# Mutating a helical minibinder against CheZ

The target was the chemotaxis protein CheZ from *Phenylobacterium* sp., and the sequence used may represent just one domain of it. The binding site lay mostly on helices, whose leucines, isoleucines and alanines formed a hydrophobic surface interspersed with polar and charged side chains.

Target sequence: MERVRISPAKALDLLAGEIAMACHASQHLDDTLGKMLELIAPEERLKVMQDLHAIDLLNQHLTALANFARDLGLQASEEAAVDLTSALSHITLGDVVKRIEGAATGVGFGAVDEDGDLDLF

The starting design was a minibinder of 65 residues with two helices.

Starting sequence: MSKETREAIKSIIEELSNIKRLVDELREAYEEIEEESDDMEAFFDFLDAADEEISKEIEILRRLL

Folding the sequences together gives this model.
Amino acid sequence: MERVRISPAKALDLLAGEIAMACHASQHLDDTLGKMLELIAPEERLKVMQDLHAIDLLNQHLTALANFARDLGLQASEEAAVDLTSALSHITLGDVVKRIEGAATGVGFGAVDEDGDLDLF
Amino acid sequence: MSKETREAIKSIIEELSNIKRLVDELREAYEEIEEESDDMEAFFDFLDAADEEISKEIEILRRLL
């Protein structure tokens, strides 16, 4: 009962969701790191601000890629499903694997559409 | 740097690293499909772009630790 077959369209949608969640967490970190700048010696602040700016730009790029992937997945064929069971056995992170397995078994509305991690508050 | 901030950075690095592993696994699983369509080409181009951007972000996050 652990067969995982996913079309490229579904894989793109799932990957877009994973990227979006990581970017959201990284953007939330921005507020925390900004407060840290007040505690850093003035001579180090420029370096940290440059790194934070680079992270912000990378998050913008990743968000655009995720949106592009989601749009591409809506257009892609769903007939070329591939069994990822063996491939997933090499990934040690259960949360990612669980979301992929949920999508592959047709329970995607819980794992893909609206995982609550980005739900608002 | 506070411990909470350091732990948050480590958590984000771990999540990004797992996405990189997923990208690698997807690439390997789908490259056996010999379907030469624009959709498959775009799929692999996306995987490559995501891998590159994610690696850059991990590198910067590690410098902040």

Each mutant was made from the best design so far, called the incumbent, and compared with it. Structures and outcomes alike came from computation, so every verdict below reflects a predicted complex and no laboratory measurement.

## E14R, A29L and I54F

Binder Glu14 rested on target Leu93, Ala29 grazed target Val82 and Leu84, and Ile54 lay against target Leu62. The mutant was predicted to bind more weakly, and the starting design stayed. No reliable pose emerged. All three replacements were larger, so crowding was possible, but none could be singled out.

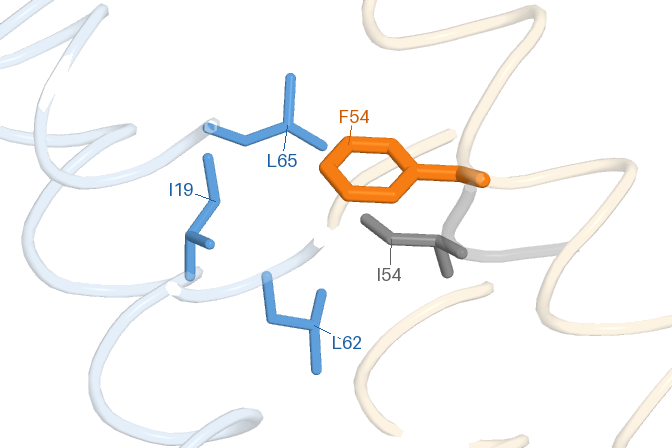
I54F beside target Ile19, Leu62 and Leu65, with the old side chain in gray, the new one in orange and target residues in blue. Dashes in these pictures mark polar contacts in a single prediction; the text follows the consensus of the predictions, so the two can differ.

## I12M, E15K and R63Y

Binder Ile12 touched target Ala25, Ser26 and Leu29, while Glu15 sat on target Ala22 near the like-charged Glu18. Binder Arg63 formed a salt bridge with target Asp51. Predicted binding weakened, and the mutant could not be placed with confidence. Tyrosine cannot form that salt bridge, although either accompanying mutation might also have mattered.

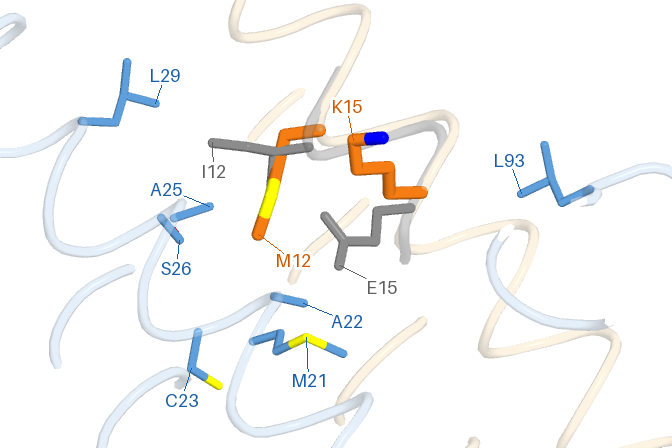
I12M and E15K, with the mutant laid onto the earlier design's pose, near target Ala22, Ala25, Ser26 and Leu29.

## E25N

Glu25, in the binder's first helix, leaned on target Ala87 and His90. With asparagine there, the design was predicted to bind more weakly. Its placement was uncertain, so any explanation is tentative: asparagine has less reach than glutamate and is less comfortable in a helix.

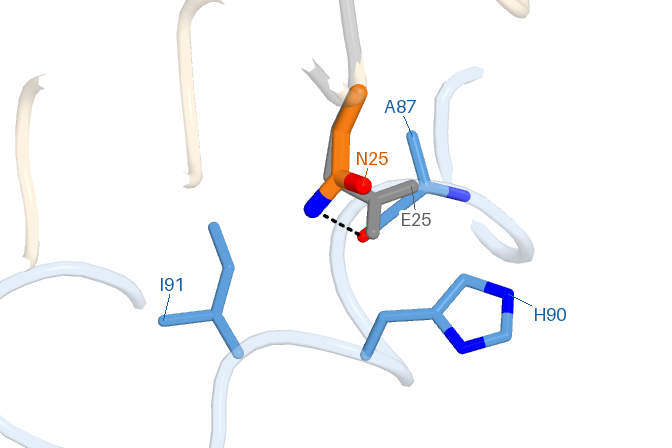
E25N alongside target Ala87, His90 and Ile91.

## L47Y

In the binder's second helix, Leu47 made only glancing contact with target Leu15. Tyrosine gave weaker predicted binding. Without a trustworthy pose, the contacts could not explain why.

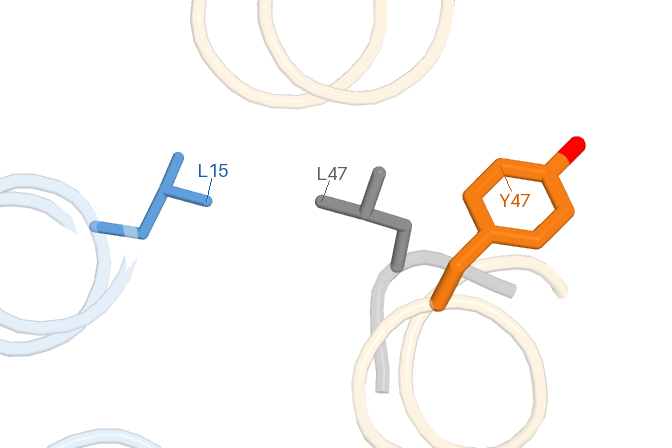
L47Y next to target Leu15.

## F43V

The ring of binder Phe43 covered target Pro8 and Leu12. The valine mutant was predicted to bind more weakly, leaving the starting design as incumbent. Its position on the target was unresolved, but a short, branched side chain would probably cover less of this hydrophobic patch.

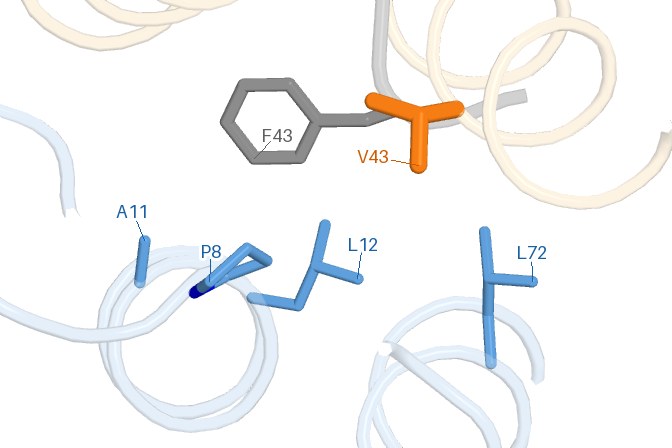
F43V among target Pro8, Ala11, Leu12 and Leu72.

## E15R

Binder Glu15 contacted target Ala22 while holding its negative charge close to target Glu18. The mutant was predicted to bind far more tightly and became the incumbent. Arg15 kept the Ala22 contact, and relief of the repulsion from Glu18 was the likeliest benefit. The arginine had a like-charged neighbor of its own, target Arg99, which apparently cost less.

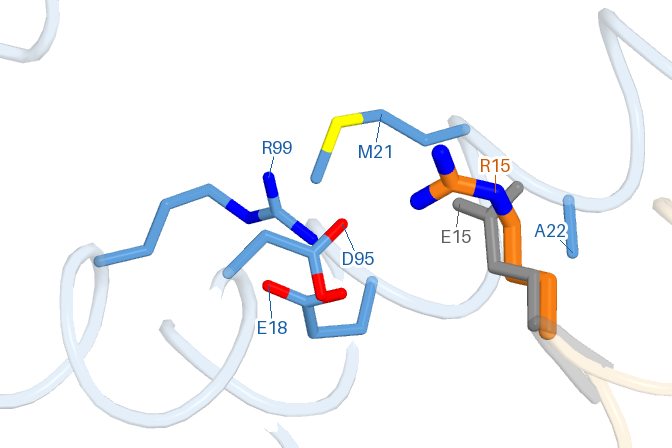
E15R with target Glu18, Ala22, Asp95 and Arg99.

## I54V

Binder Ile54 made a hydrophobic contact with target Leu62. Shortening it to valine weakened predicted binding, and the mutation was dropped. Val54 still reached Leu62, but with one carbon fewer it probably filled the space less snugly. Keeping a contact does not guarantee keeping its quality.

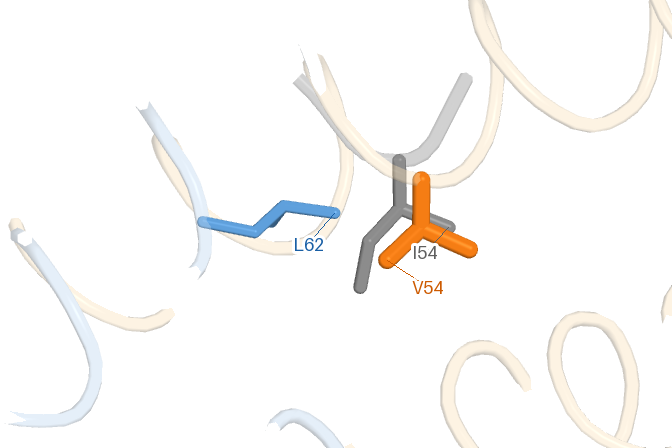
I54V against target Leu62.

## E35D

Glu35, in the binder's loop, only brushed target Glu79. This mutant was predicted to bind more tightly, so E35D was carried forward. Asp35 had no stable target contact. Elsewhere, binder Leu22 gained target Leu14, Ala29 settled on target Val82, and Tyr30 hydrogen-bonded to the backbone of target Ala80. The benefit may therefore have been indirect, through a small adjustment of the first helix.

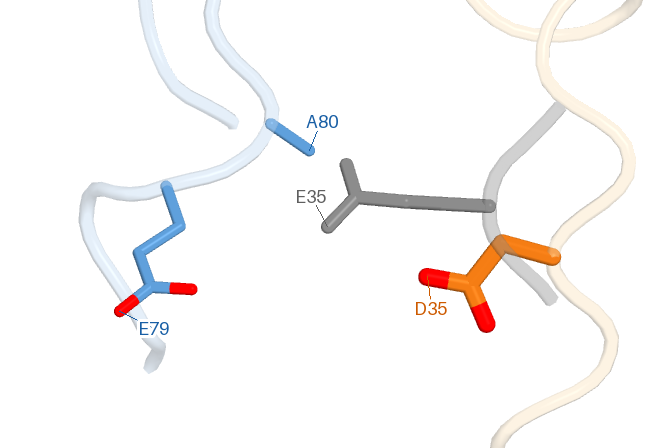
E35D near target Glu79 and Ala80.

## L61Y

Near the binder's C-terminus, Leu61 sat against target Ile55. Predicted binding became far weaker, and the incumbent stood. The binder adopted a different pose, in which Tyr61 merely skimmed target Leu33 and Ile55. The larger ring was perhaps hard to accommodate in this particular sequence background.

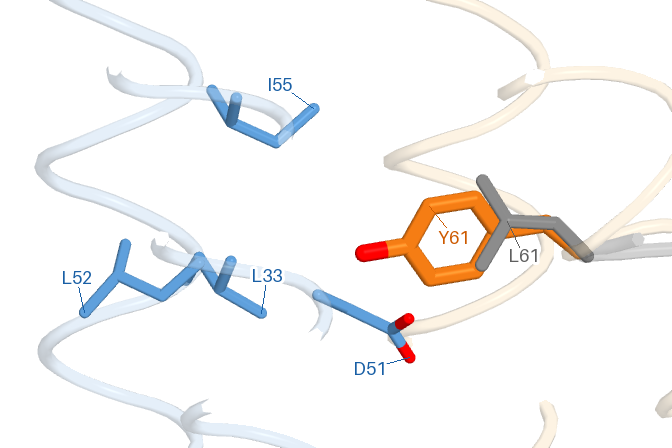
L61Y, with the old binder laid onto the new pose, near target Leu33, Asp51, Leu52 and Ile55.

## I12Y and N18R

Binder Ile12 lay on target Ala25, Ser26 and Leu29. Binder Asn18 touched target Ile91 and Leu93 and hydrogen-bonded to both the side chain and backbone of target Thr92. The double mutant was predicted to bind far more weakly.

Tyr12 contacted target Ala22, Ser26 and Leu29 and hydrogen-bonded to target Asn59, but Arg18 found no steady partner. Binder Glu14 also lost target Leu93. Releasing the target segment around Thr92 plausibly outweighed the new bond, although the tyrosine's bulk could have contributed.

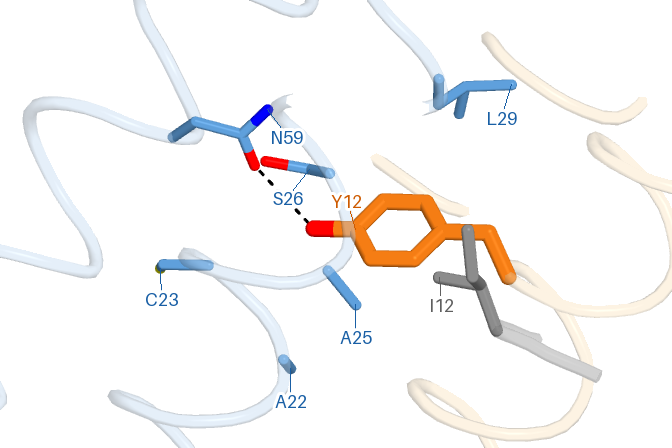
I12Y among target Ala22, Ser26, Leu29 and Asn59.

## N18D and I33E

Binder Asn18 held the target segment from Ile91 to Leu93, and Ile33 touched target Val82. Together the mutations tightened predicted binding, and both were kept. Asp18 lay against target Thr92 and retained a hydrogen bond to it, Glu33 still reached Val82, and binder Phe43 lost target Pro8. Aspartate's similarity in size to asparagine probably preserved the bond, but the contacts did not explain the gain.

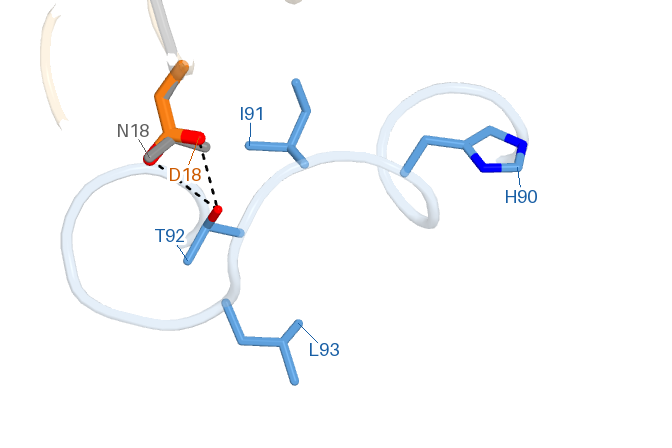
N18D beside target His90, Ile91, Thr92 and Leu93.

## R21Q and F43L

Binder Arg21 lightly touched target His90, Ile91 and Thr92, while Phe43 now rested on target Ala11 and Leu12. Far weaker binding was predicted for this pair. Gln21 remained peripheral, and Leu43 kept only Leu12. Binder Leu26 lost target Leu15, and hydrogen bonds to target Ala80 and His61 disappeared. As with F43V, the result suggested a need for the large ring, though R21Q could not be cleared.

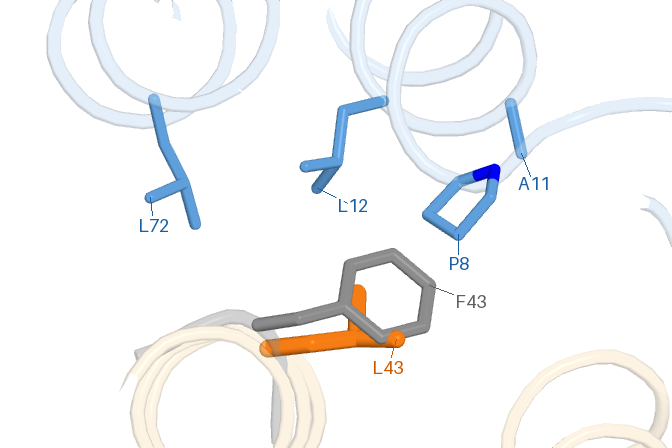
F43L with target Pro8, Ala11, Leu12 and Leu72.

## I19V and E53K

Binder Ile19 contacted target Glu18 and Ile19. Binder Glu53 hydrogen-bonded to target His61 and also lay along target Leu62 and Leu65. The mutant was predicted to bind more weakly and was set aside.

Val19 reached only Glu18, while Lys53 touched target Leu58, His61 and Leu62 without the hydrogen bond. Other contacts along the binder's second helix also fell away. Reduced hydrophobic coverage, the charge reversal or both could have been responsible.

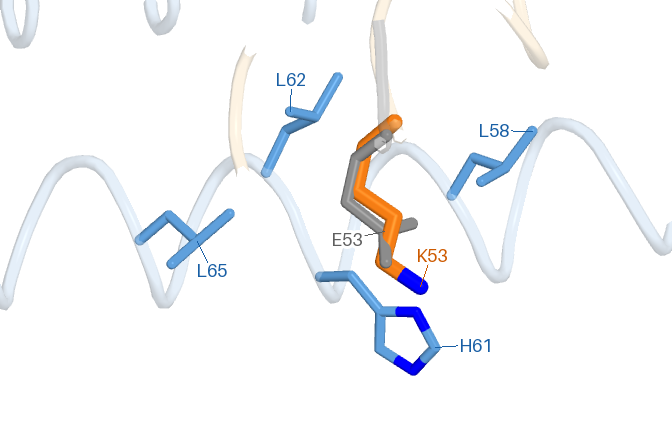
E53K facing target Leu58, His61, Leu62 and Leu65.

## E33D, D39Y and E53D

Binder Glu33 sat on target Val82, Asp39 scarcely reached target Gln75, and Glu53 engaged target His61, Leu62 and Leu65. The triple mutant was predicted to bind more tightly and took over as incumbent.

Tyr39 now covered target Leu72 and Ala76. Asp33 kept only faint contacts, and Asp53 touched target Leu58 and Leu62 with no bond to His61. Binder Met1 gained target Met36, and Phe43 regained target Pro8. The tyrosine's hydrophobic contacts were a plausible cause, but no mutant isolated them. The His61 bond was evidently dispensable in this combination.

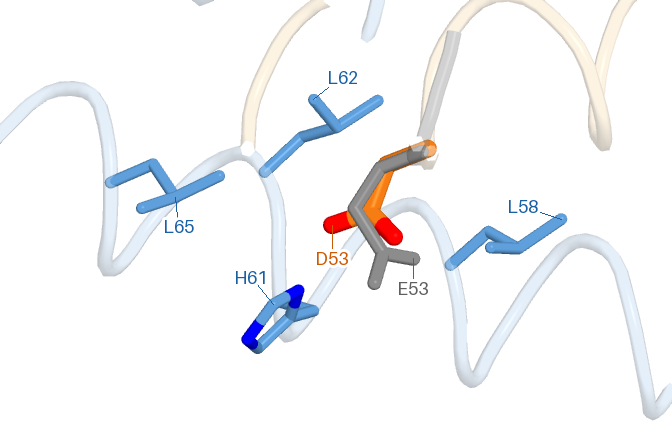
E53D beside target Leu58, His61, Leu62 and Leu65.

## R21Q, D33Y and A50W

Binder Arg21 now hydrogen-bonded to the backbone of target His90. Binder Asp33 grazed target Ala80 and Val82, and Ala50 just reached target Ile19, Leu62 and Leu65. This combination was predicted to bind far more weakly.

Trp50 pressed into a broad hydrophobic patch that included target Leu12, Leu15, Ile19, Leu62 and Leu65. Gln21 shifted to target Ile91, and Tyr33 stayed marginal. Meanwhile, binder Met1, Leu26 and Ala42 lost contacts. The tryptophan may have acted as a wedge despite its many neighbors, although the lost His90 backbone bond offered another explanation.

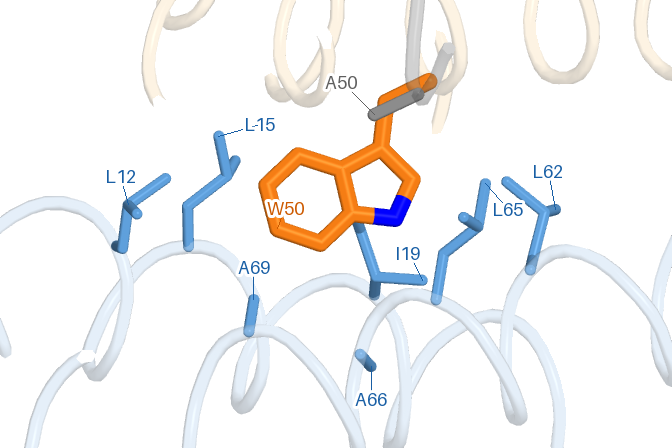
A50W surrounded by target Leu12, Leu15, Ile19, Leu62, Leu65, Ala66 and Ala69.

## E25I

In the incumbent, binder Glu25 leaned on target Ala87. Predicted binding was essentially unchanged, so the mutation was not adopted. Ile25 made the same contact, suggesting that the charge mattered little. The earlier asparagine result might instead have reflected helix preference or the different background.

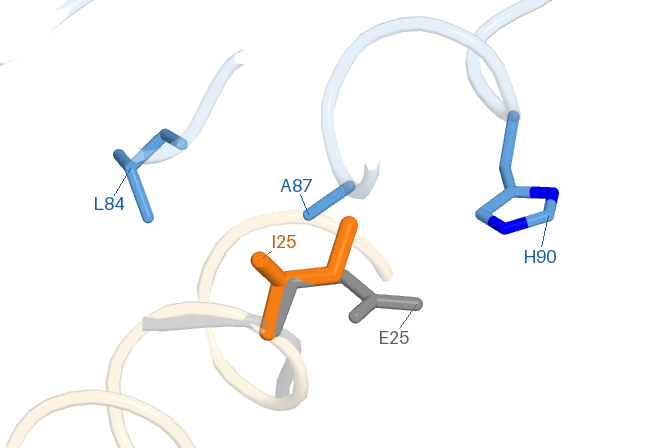
E25I near target Leu84, Ala87 and His90.

## A29D

Binder Ala29 rested against target Val82. The mutant was predicted to bind about as tightly as the incumbent, which stayed. Asp29 formed a salt bridge with target Arg3, and binder Asp33 formed one with target Arg5, but contacts with target Val82, Ala87 and Leu84 were lost. These changes may have cancelled out, since exposed salt bridges compete with water and often add little.

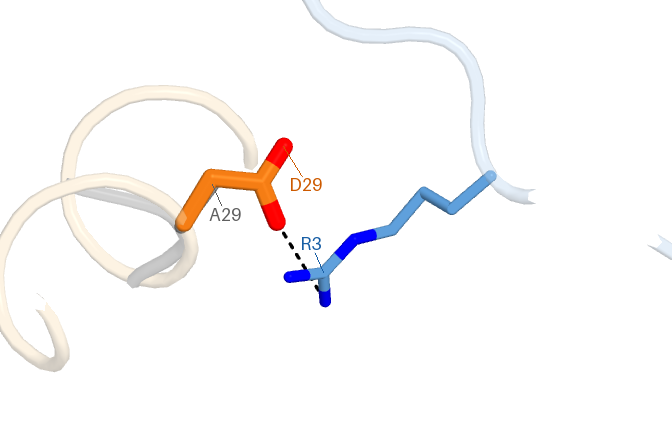
A29D and target Arg3, with the old binder laid onto the new pose.

## A42Y and I54W

Binder Ala42 touched target Leu72, and Ile54 touched target Leu62. Enlarging both made predicted binding far weaker. Tyr42 contacted target Leu72 and Ala76 and hydrogen-bonded to target Gln75, while Trp54 spanned target Leu58 and Leu62. On the binder's other helix, however, Leu16 lost target Ala22, and Leu26 lost target Ala11 and Leu15. Bulk on the second helix may have levered part of the first away.

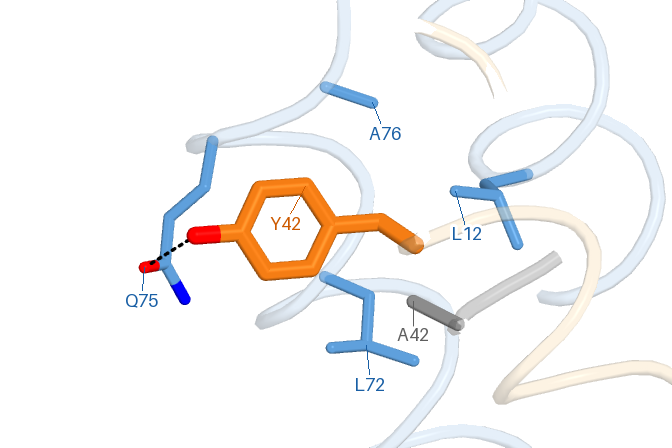
A42Y, with the old binder laid onto the new pose, near target Leu12, Leu72, Gln75 and Ala76.

## L26F and L61Y

Binder Leu26 sat among target Ala11, Leu15 and Leu84, and Leu61 lay on target Ile55. The pair was predicted to bind more tightly, and both mutations were kept.

Phe26 retained the same partners, perhaps filling the space more fully. Tyr61 contacted target Leu29 and Ile55 and hydrogen-bonded to the side chain and backbone of target Ser26. L61Y alone had earlier given far weaker predicted binding in a different pose. Either L26F or the mutations adopted in between may have let the tyrosine fit, so neither member of the pair could take sole credit.

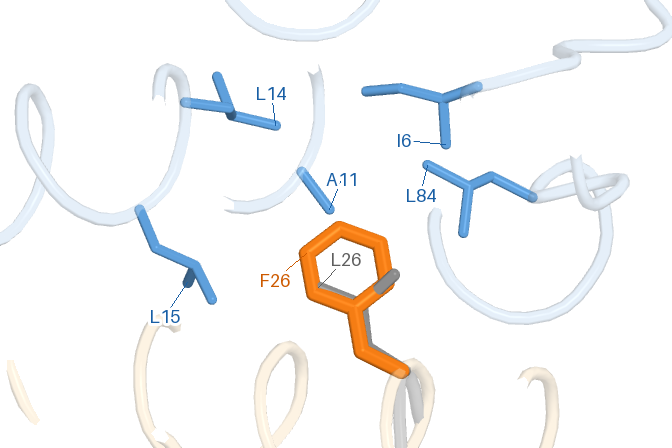
L26F among target Ile6, Ala11, Leu14, Leu15 and Leu84.

## The resulting design

That mutant was the best design overall and was predicted to bind far more tightly than the start, with a confidently modelled interface. It carried E15R, N18D, L26F, I33D (by way of glutamate), E35D, D39Y, E53D and L61Y.

Final sequence: MSKETREAIKSIIERLSDIKRLVDEFREAYEEDEDESDYMEAFFDFLDAADEDISKEIEIYRRLL

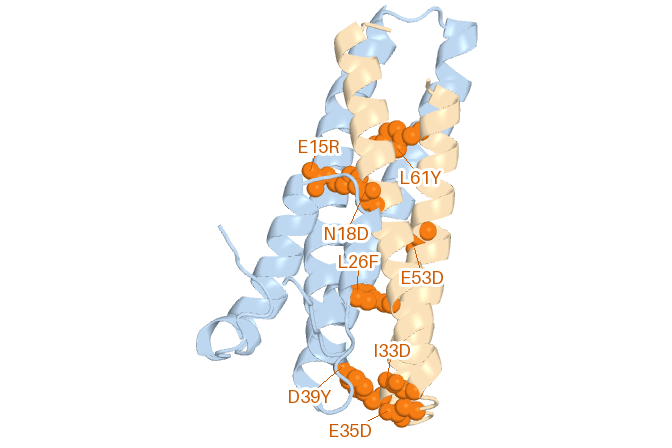
The whole final complex, with the target in pale blue, the binder in pale orange and side chains that differ from the start as orange spheres.

## What this target wants from a binder

The predictions favored a hydrophobic face spread across both binder helices. On the first, Ile9, Ile12, Ile19, Leu22 and Val23 supplied aliphatic contacts, Phe26 sat among target Ala11, Leu15 and Leu84, and Tyr30 bonded to the backbone of target Ile6 and Ser7. On the second, Tyr39, Phe43 and Phe46 covered the surface around target Leu12, Leu65 and Leu72. Single mutations supported phenylalanine at binder position 43 and isoleucine at 54 over valine, and leucine at 47 over tyrosine. Several other contacts, including those of Tyr30 and Phe46, were never tested.

Among the binder's polar positions, the clearest preference was for arginine over glutamate at 15, near target Glu18. Aspartate was favored at loop position 35, and was accepted at 18, 33 and 53 alongside other mutations. Binder Glu57 and Tyr61 hydrogen-bonded to target Ser26, although the tyrosine's value depended on context, and binder Arg63 paired with target Asp51.

The predictions argued against shrinking the hydrophobic side chains at binder positions 43 and 54, or placing asparagine at 25. They also disfavored combinations that put large aromatics at 12, 42, 50 or 54, where added local contacts came with losses elsewhere. The favored side chains filled the available space while leaving both helices seated on the target.